Biochemist: The target is the bacterial nucleoid-associated protein A2V71_04020, or possibly one domain of it. Its sequence is MFDKAKQLYGLQKKARAIQKELKETEVEAKAANGLVSVVFNGEQHIQEVLIDESLLKPENKRDLEKALQQCVAEAISRVQAIASEKMKAIAGDLNIPGM

Our starting antibody Fv is VH: QVQLPESGPRLVKPSETLSLTCSVSGESRGRRRIKITWIRQHPGKGLEWIGNIRYNGDTDYSPSLKTRLTISIDTSKNQFYLRLNSATAADTAVYYCARFLVYYNGGIYIPTSVDVWGQGTTVTVSS VL: DIVMTQSPLSLPVTPGEPASISCRSSQSLLSFFGLYRLDWYLQKPGQSPQLLIYLASKRLSGVPDRFSGSGSGTYFTLKISRVEAEDVGVYYCMQSVEDPPTFGQGTKVEIK

Backbone model:
């Protein structure tokens, strides 16, 4: 009983530390030779979108749409891969009693 | 390059509020990634973490100080503030303002470690 | 809170000789990203602390290569391969793997 409660408290504390670490971690993806960029945090929340003013013309619409799609897809893919890969460490702690 | 001078009254009476300002200059990194910490050093003792603030206003407070502590930011002035209510002699210390290093690896930015410190300001709480 | 214990607390040194300081934590300092969030700071007499080593083993730009950090888990070491007179001061380790960040008690390094 007490050992399980102590273990649960330790897991909750680790989970909070991980979530804070993810919230503060950022991934930046760029496209269109650096003229388009997006930033996501480790919780997959968008933080920033930057578009160079040179792309804000009607003739650049399709190129801008492609660049944004590429940036968002790349940033999300990186964040998801990081989260998935690293969560295995904490899951391993849960599956090995007494650790 | 980056400087974080601390300022404020050097003498504070017991029960009054300890108030300090940190003025940040020379920062070349994106403002979104700025994370500032307050750390103090008691006479003849080691270092004690007080709290953090990010540029968006998110804070973390030391549990032992949380009930008396407010950390805030004025983004228009690039100034960060420390307020510690109900001061006692135990709050006598050198107070440092400092910033976090942002570690970069493989397209990932992680704030860690305290790489630039202000010069520190001594605050004495005494009648 | 994670307790950080430094050894020794006082370290008299002879210039040109090696020096070693250890730091032990009450819990592992391994973060989610697989990094040990353990820093080493030097506070020279009359100065603010300055970062030497971050993430257990990474030397901050501008720090002489005679300083090196190592360790894992709960035990970490700062080594100075050849002590110089400018290296005197108090050395602190700090963990930032979980809040509150905590410091060791300090190791005073001074010339004998």
């Amino acid at each position: 009983m007490f050992d399980k409660a102590k273990q649960l408290y330790g897991l909750q504390k680790k989970a909070r530390a991980i979530q804070k670490e993810l919230k503060e971690t950022e991934v930046e993806a760029k496209a269109a030779n650096g003229l388009v960029s997006v930033v996501f945090n480790g919780e997959q929340h968008i933080q920033e979108v930057l578009i160079d003013e040179s792309l804000l013309k009607p003739e650049n619409k399709r190129d801008l749409e492609k660049a944004l799609q590429q940036c968002v897809a790349e940033a999300i893919s990186r964040v998801q891969a990081i989260a998935s890969e690293k969560m295995k460490a904490i899951a391993g702690d849960l599956n090995i009693p007494g650790m | 390059q980056v400087q974080l001078p601390e300022s404020g009254p050097r003498l504070v009476k017991p029960s009054e509020t300890l108030s300090l300002t940190c003025s940040v200059s020379g920062e070349s990194r994106g403002r979104r990634r700025i994370k500032i910490t307050w750390i103090r050093q008691h006479p003849g003792k080691g270092l004690e973490w007080i709290g953090n603030i990010r540029y968006n206003g998110d804070t973390d407070y030391s549990p032992s100080l949380k009930t008396r502590l407010t950390i805030s930011i004025d983004t228009s002035k690039n100034q960060f503030y420390l307020r510690l209510n109900s001061a006692t002699a135990a709050d006598t210390a050198v107070y440092y303002c400092a910033r976090f290093l942002v570690y970069y690896n493989g397209g990932i930015y992680i704030p860690t470690s305290v790489d630039v410190w202000g010069q520190g300001t001594t605050v004495t709480v005494s009648s | 809170d994670i307790v950080m214990t430094q050894s020794p607390l006082s370290l008299p040194v002879t210039p040109g000789e090696p020096a070693s300081i250890s730091c032990r934590s009450s819990q592992s300092l391994l973060s989610f990203f697989g990094l040990y969030r353990l820093d080493w700071y030097l506070q020279k007499p009359g100065q603010s602390p300055q970062l030497l080593i971050y993430l257990a083993s990474k030397r901050l730009s501008g720090v002489p290569d005679r300083f090196s950090g190592s360790g894992s888990g709960t035990y970490f070491t700062l080594k100075i391969s050849r002590v110089e007179a400018e290296d005197v001061g108090v050395y602190y380790c700090m963990q930032s793997v979980e809040d509150p960040p905590t410091f060791g008690q300090g190791t005073k390094v001074e010339i004998k």

Where is the site?

Structural biologist: It spans a charge-rich helix, the adjoining strands and part of another helix. All structures and binding effects here are computed, not measured. Numbering runs sequentially along each chain. Antibody residues are labelled heavy or light, and unlabelled ones are the target's.

Biochemist: Take light Phe32Ile, light Glu98Lys and light Asp99Ser. The phenylalanine rests against Ile18, Leu22, Lys86 and Met87, while the acids pair with Lys13 and Lys20, respectively. Is this variant worse than its parent, the starting design?

Structural biologist: No, it is predicted to be equivalent, so the parent stays. The isoleucine fills much the same patch. Both salt bridges disappear, suggesting they are dispensable in this combination.

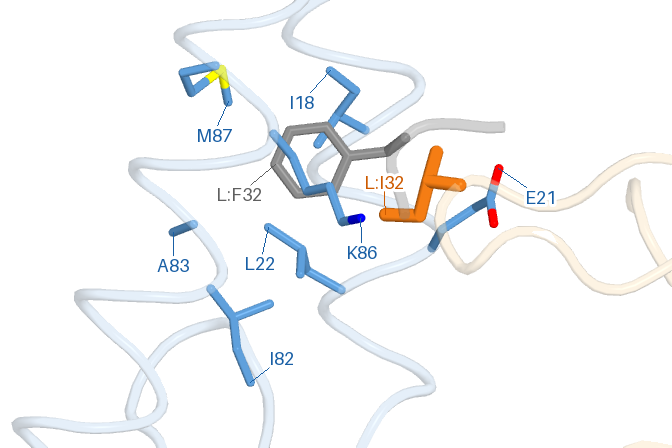
Light Phe32Ile near Ile18, Leu22 and Lys86, with the old side chain gray, the new one orange and target residues blue. The close-ups each come from a single predicted structure, whose polar contacts are dashed; the text follows the consensus of the predictions, so the two can differ.

Biochemist: Heavy Arg33 pairs with Glu26, heavy Lys35 pairs with Glu24, and light Phe33 touches Glu21, Thr25 and Ile82. Would heavy Arg33Phe, heavy Lys35Glu and light Phe33Trp be worth keeping?

Structural biologist: No, predicted binding falls sharply, and the antibody cannot be placed reliably. Removing positive charge opposite glutamates may hurt, as may tryptophan's bulk.

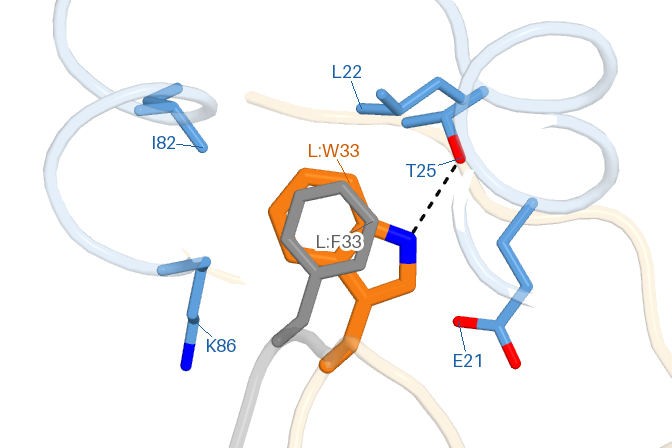
Light Phe33Trp near Glu21, Thr25 and Ile82.

Biochemist: Heavy Gly107 only grazes Glu26, Val27, Glu28 and Arg78. If I drop heavy Gly107Asn, do I miss a better binder?

Structural biologist: Yes, it is predicted to bind better and becomes the parent. Asparagine hydrogen-bonds to Arg78 through both backbone and side chain, probably anchoring CDR-H3 where glycine offered little grip.

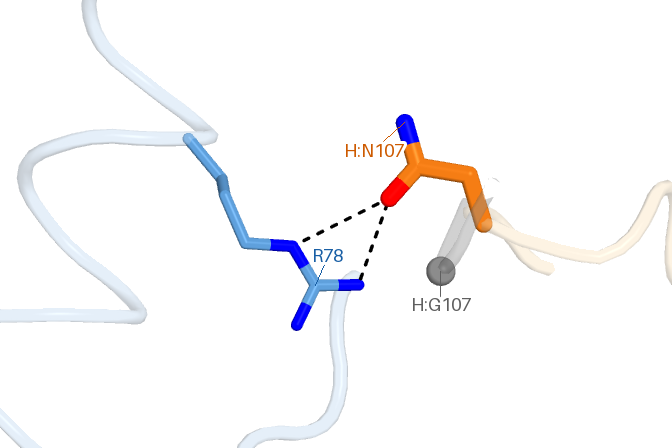
Heavy Gly107Asn beside Arg78.

Biochemist: Heavy Tyr109 lies against Glu26, bonds to it backbone to backbone, and hydrogen-bonds to Glu28. Light Val97 brushes Ala17. Are heavy Tyr109Gly and light Val97Ile together worse?

Structural biologist: Yes, far worse in the model, and the antibody shifts. Glycine retains only the backbone bond, while isoleucine makes little contact. Losing the ring and stiffness of tyrosine is the likelier cause.

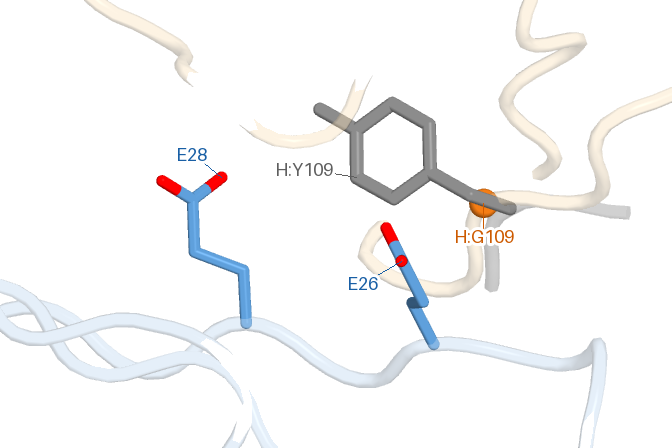
Heavy Tyr109Gly beside Glu26 and Glu28.

Biochemist: Heavy Ile108 touches Thr25, light Phe32 touches Ile18, Glu85 and Lys86, and light Glu98 pairs with Lys13. Would heavy Ile108Lys, light Phe32Trp and light Glu98Asp be worth adopting?

Structural biologist: No, computed binding declines steeply, with no trustworthy arrangement of the complex. Charge at a packing position or an oversized ring could be responsible.

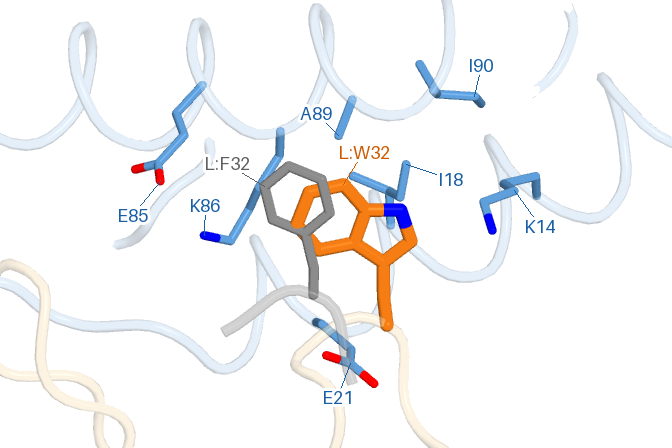
Light Phe32Trp near Ile18, Glu85 and Lys86.

Biochemist: Heavy Asn52 has no stable contact, and light Ser31 skims Glu21. Would dropping heavy Asn52Asp with light Ser31Ala cost me a better binder?

Structural biologist: No, drop them; predicted binding declines. Neither new residue gains contacts, so the cause is unclear, although heavy Asn107 loses its backbone bond to Arg78.

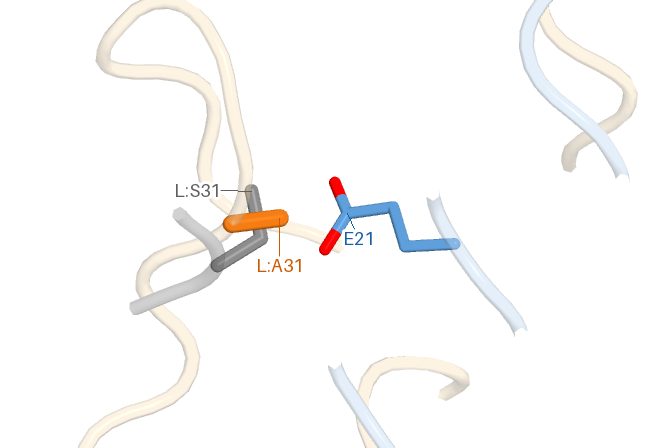
Light Ser31Ala beside Glu21.

Biochemist: Heavy Pro111 sits against Glu24, light Phe33 against Glu21, Thr25 and Ile82, and light Asp99 pairs with Lys20. Is the variant with heavy Pro111Leu, light Phe33Leu and light Asp99Tyr worse?

Structural biologist: No, it is predicted to be better, and all three carry forward. Heavy Leu111 gains a backbone bond with Glu24, plausibly because leucine has the amide hydrogen that proline lacks. Light Leu33 bonds to Glu21 through its backbone, and light Tyr99 lies against Lys20. No single change can claim the credit.

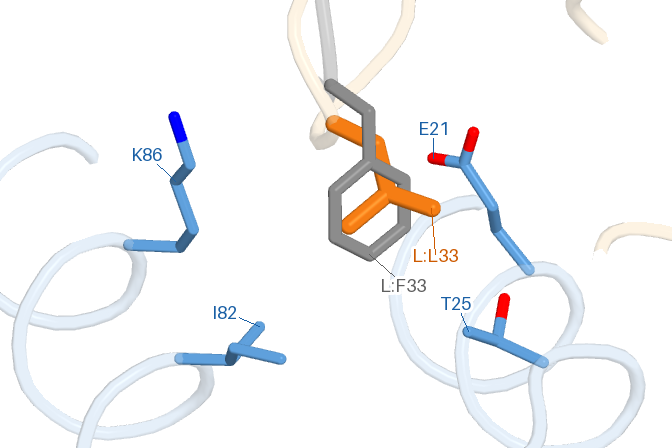
Light Phe33Leu near Glu21, Thr25 and Ile82.

Biochemist: Heavy Leu111 also packs against Glu24. Would heavy Leu111Lys be worth keeping?

Structural biologist: No, modelled binding declines. Lysine keeps the backbone bond and pairs with Glu26, but heavy Arg32 loses that partner. The new charge may compete with existing contacts.

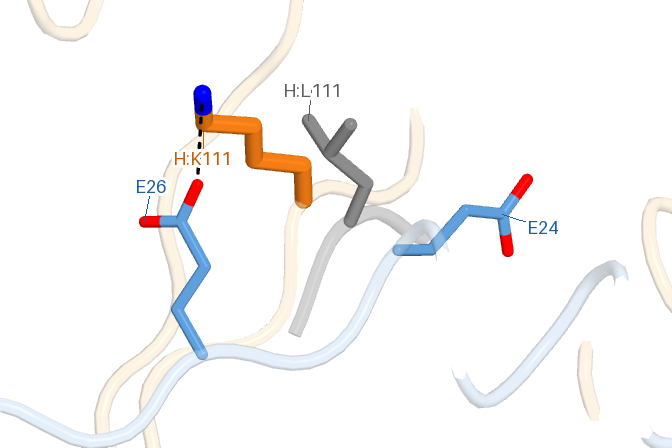
Heavy Leu111Lys beside Glu24 and Glu26.

Biochemist: Light Leu33 contacts Glu21 and Thr25, and light Tyr99 contacts Lys20. I'm tempted to skip light Leu33Met with light Tyr99Met. Would I miss anything?

Structural biologist: No, expected binding is about the same, and the parent stands. Light Met33 keeps the Glu21 bond and reaches Ile82 and Lys86, while light Met99 still touches Lys20. Flexible nonpolar chains seem adequate substitutes.

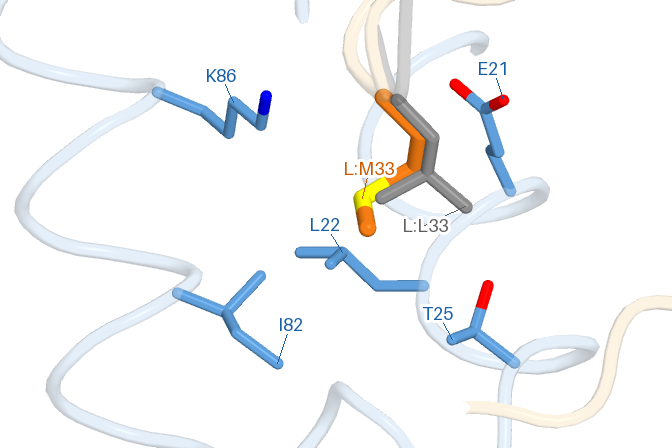
Light Leu33Met near Glu21, Ile82 and Lys86.

Biochemist: Heavy Arg32 pairs with Glu26 and Glu48, heavy Asp60 pairs with Lys20, and light Leu33 meets Glu21 and Thr25. Is combining heavy Arg32Asp, heavy Asp60Glu and light Leu33Phe worse?

Structural biologist: Yes, much worse by prediction, with the antibody repositioned. Heavy Asp32 loses contact, heavy Glu60 turns to Lys23, and light Phe33 keeps the Glu21 bond. I suspect the charge reversal opposite two glutamates.

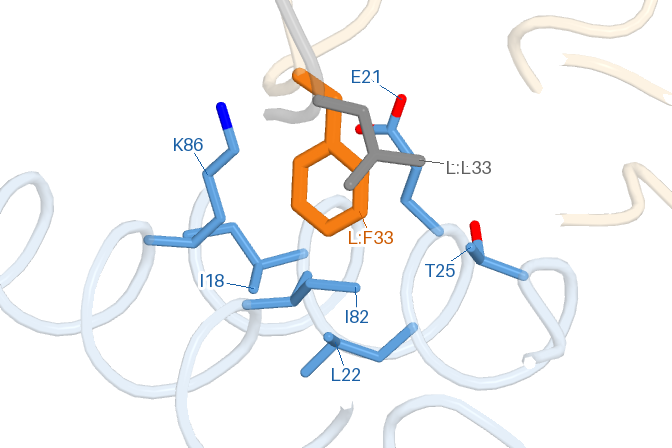
Light Leu33Phe near Glu21, Leu22 and Lys86.

Biochemist: Heavy Asp58 forms a salt bridge with Lys23. Would heavy Asp58Leu be worth adopting?

Structural biologist: Not especially; predicted binding barely changes. Leucine makes no lasting contact, so that bridge apparently contributes little.

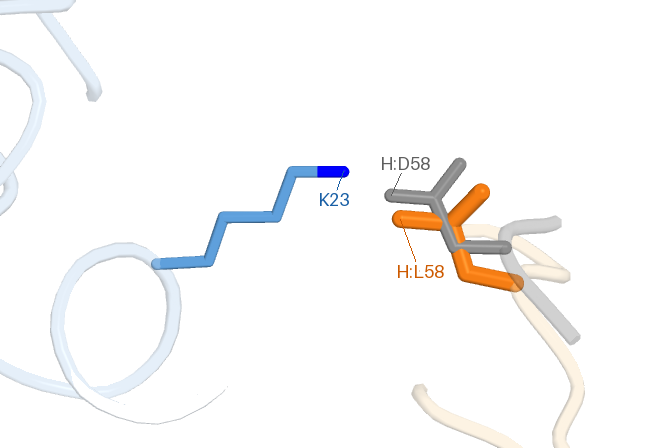
Heavy Asp58Leu beside Lys23.

Biochemist: Heavy Val114 has no persistent contact. Would omitting heavy Val114Leu mean missing a better binder?

Structural biologist: No, it is modelled to bind about the same, so the parent remains. Leucine also stays clear of the target, which probably explains the tolerance.

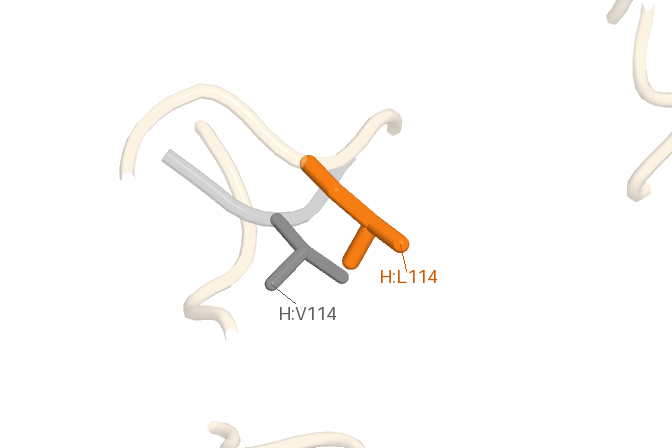
Heavy Val114Leu, with no target residue close enough to draw.

Biochemist: Light Phe32 rests on Ile18, Leu22 and Lys86, and light Leu33 on Glu21 and Thr25. Is light Phe32Ile with light Leu33Gly worse?

Structural biologist: No, it is predicted to be equivalent and is not carried forward. Glycine only brushes Glu85, but isoleucine and heavy Ile108 now reach Ile82, perhaps compensating.

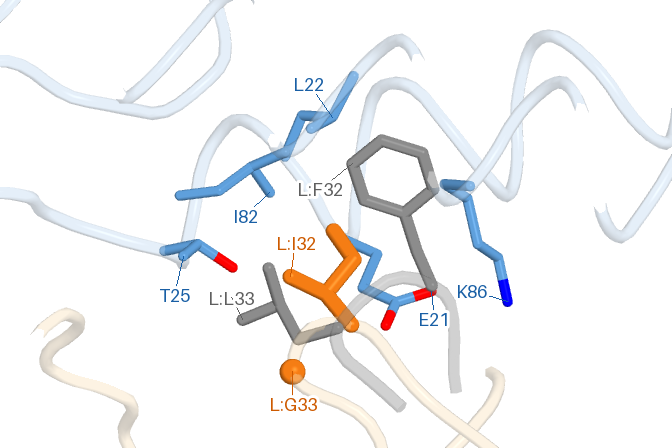
Light Phe32Ile and light Leu33Gly near Glu21, Ile82 and Lys86, with the old binder laid onto the new pose.

Biochemist: Heavy Val102 lacks a stable contact, while light Leu33 touches Glu21 and Thr25. Would heavy Val102Arg with light Leu33Gly be worth keeping?

Structural biologist: Yes, predicted binding improves, making this the parent. The antibody shifts: heavy Arg102 pairs with Glu26 as heavy Arg32 lets go, and heavy Arg31 engages Glu48 and Leu50. Glycine retains the backbone bond to Glu21. Arginine suits this acidic patch, though neither change appears alone.

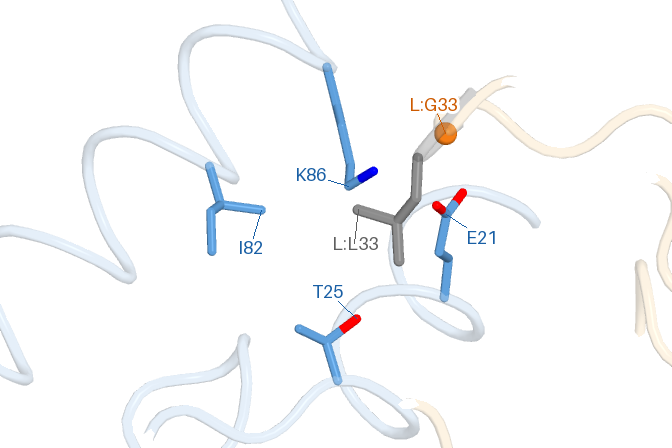
Light Leu33Gly near Glu21, Thr25 and Ile82.

Biochemist: Heavy Tyr109 still holds Glu26 and Glu28, and light Tyr99 touches Lys20. If I discard heavy Tyr109Thr with light Tyr99Asp, do I lose a better binder?

Structural biologist: No, computed binding declines. Aspartate restores the Lys20 salt bridge, but threonine keeps only the backbone bond to Glu26. As with glycine here, the missing tyrosine side chain is a plausible cause.

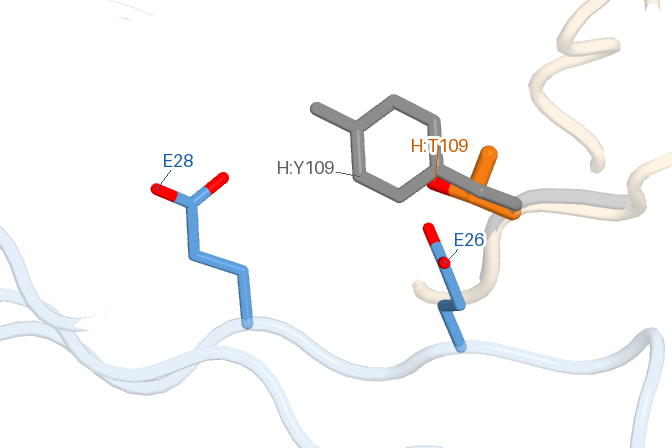
Heavy Tyr109Thr beside Glu26 and Glu28.

Biochemist: Heavy Lys35 now grazes Glu24, while heavy Leu111 bonds to Glu24 and packs against Glu26. Is heavy Lys35Asn with heavy Leu111Lys worse?

Structural biologist: Yes, it is predicted to be worse. Asparagine scarcely reaches Glu26. The new lysine pairs with that glutamate while heavy Arg33 loses it, again suggesting competition.

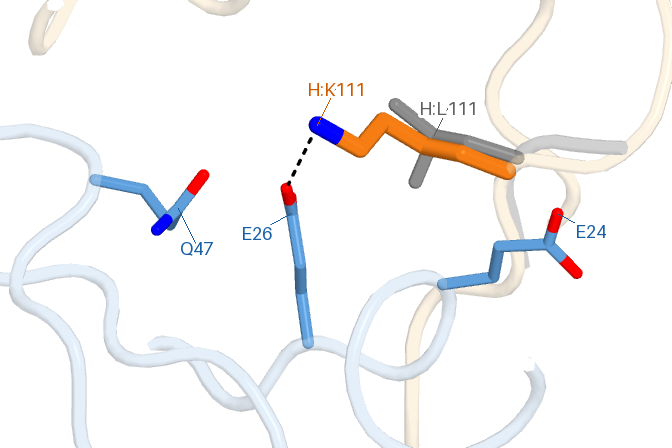
Heavy Leu111Lys near Glu24, Glu26 and Gln47.

Biochemist: Heavy Arg31 pairs with Glu28 and Glu48, heavy Leu111 contacts Glu24 and Glu26, and light Tyr99 touches Lys20. Would heavy Arg31Pro, heavy Leu111Lys and light Tyr99Asn be worth adopting?

Structural biologist: No, modelled binding drops steeply. Asparagine hydrogen-bonds to Lys20, but proline loses contact and lysine again takes Glu26 as heavy Arg33 releases it. Losing the arginine's bridges probably adds to the lysine's cost.

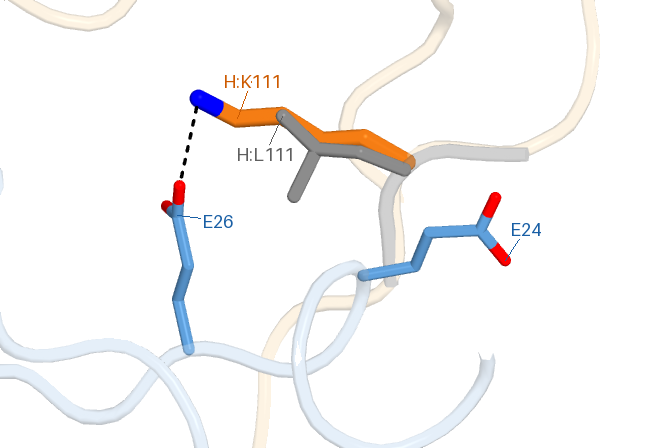
Heavy Leu111Lys beside Glu24 and Glu26.

Biochemist: Which design comes out best?

Structural biologist: The one with heavy Val102Arg, heavy Gly107Asn, heavy Pro111Leu, light Phe33Gly and light Asp99Tyr. It is predicted to bind far better than the start, with a confidently modelled interface. Its sequence is VH: QVQLPESGPRLVKPSETLSLTCSVSGESRGRRRIKITWIRQHPGKGLEWIGNIRYNGDTDYSPSLKTRLTISIDTSKNQFYLRLNSATAADTAVYYCARFLRYYNGNIYILTSVDVWGQGTTVTVSS VL: DIVMTQSPLSLPVTPGEPASISCRSSQSLLSFGGLYRLDWYLQKPGQSPQLLIYLASKRLSGVPDRFSGSGSGTYFTLKISRVEAEDVGVYYCMQSVEYPPTFGQGTKVEIK

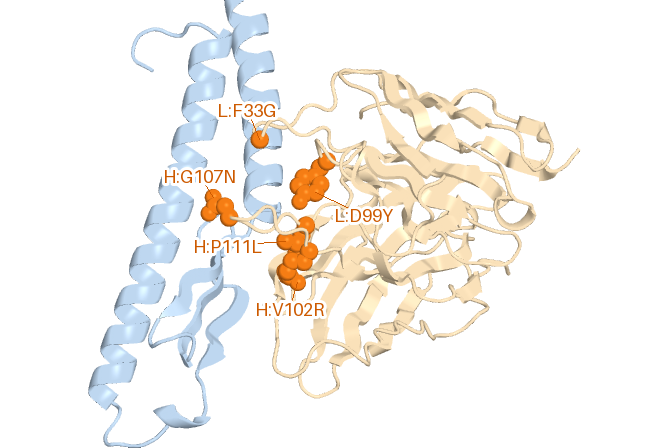
The whole final complex, with the target pale blue, the binder pale orange and side chains differing from the start as orange spheres.

Biochemist: So what does this target want?

Structural biologist: The predictions favor arginines at heavy 31, 33, 54 and 102, facing the acidic patch of Glu26, Glu28 and Glu48. In CDR-H3, they favor asparagine at heavy 107 for Arg78, tyrosine at heavy 109 for Glu26 and Glu28, and leucine at heavy 111, its backbone bonded to Glu24. Light 32 suits phenylalanine or isoleucine against the helices, light 33 can do without a side chain, and light 99 accepts tyrosine or methionine against Lys20.

They disfavor lysine at heavy 111, despite its extra salt bridge. Judging only from combined changes, also avoid stripping positive charge from CDR-H1, shrinking heavy Tyr109, or putting tryptophan at light 32 or 33.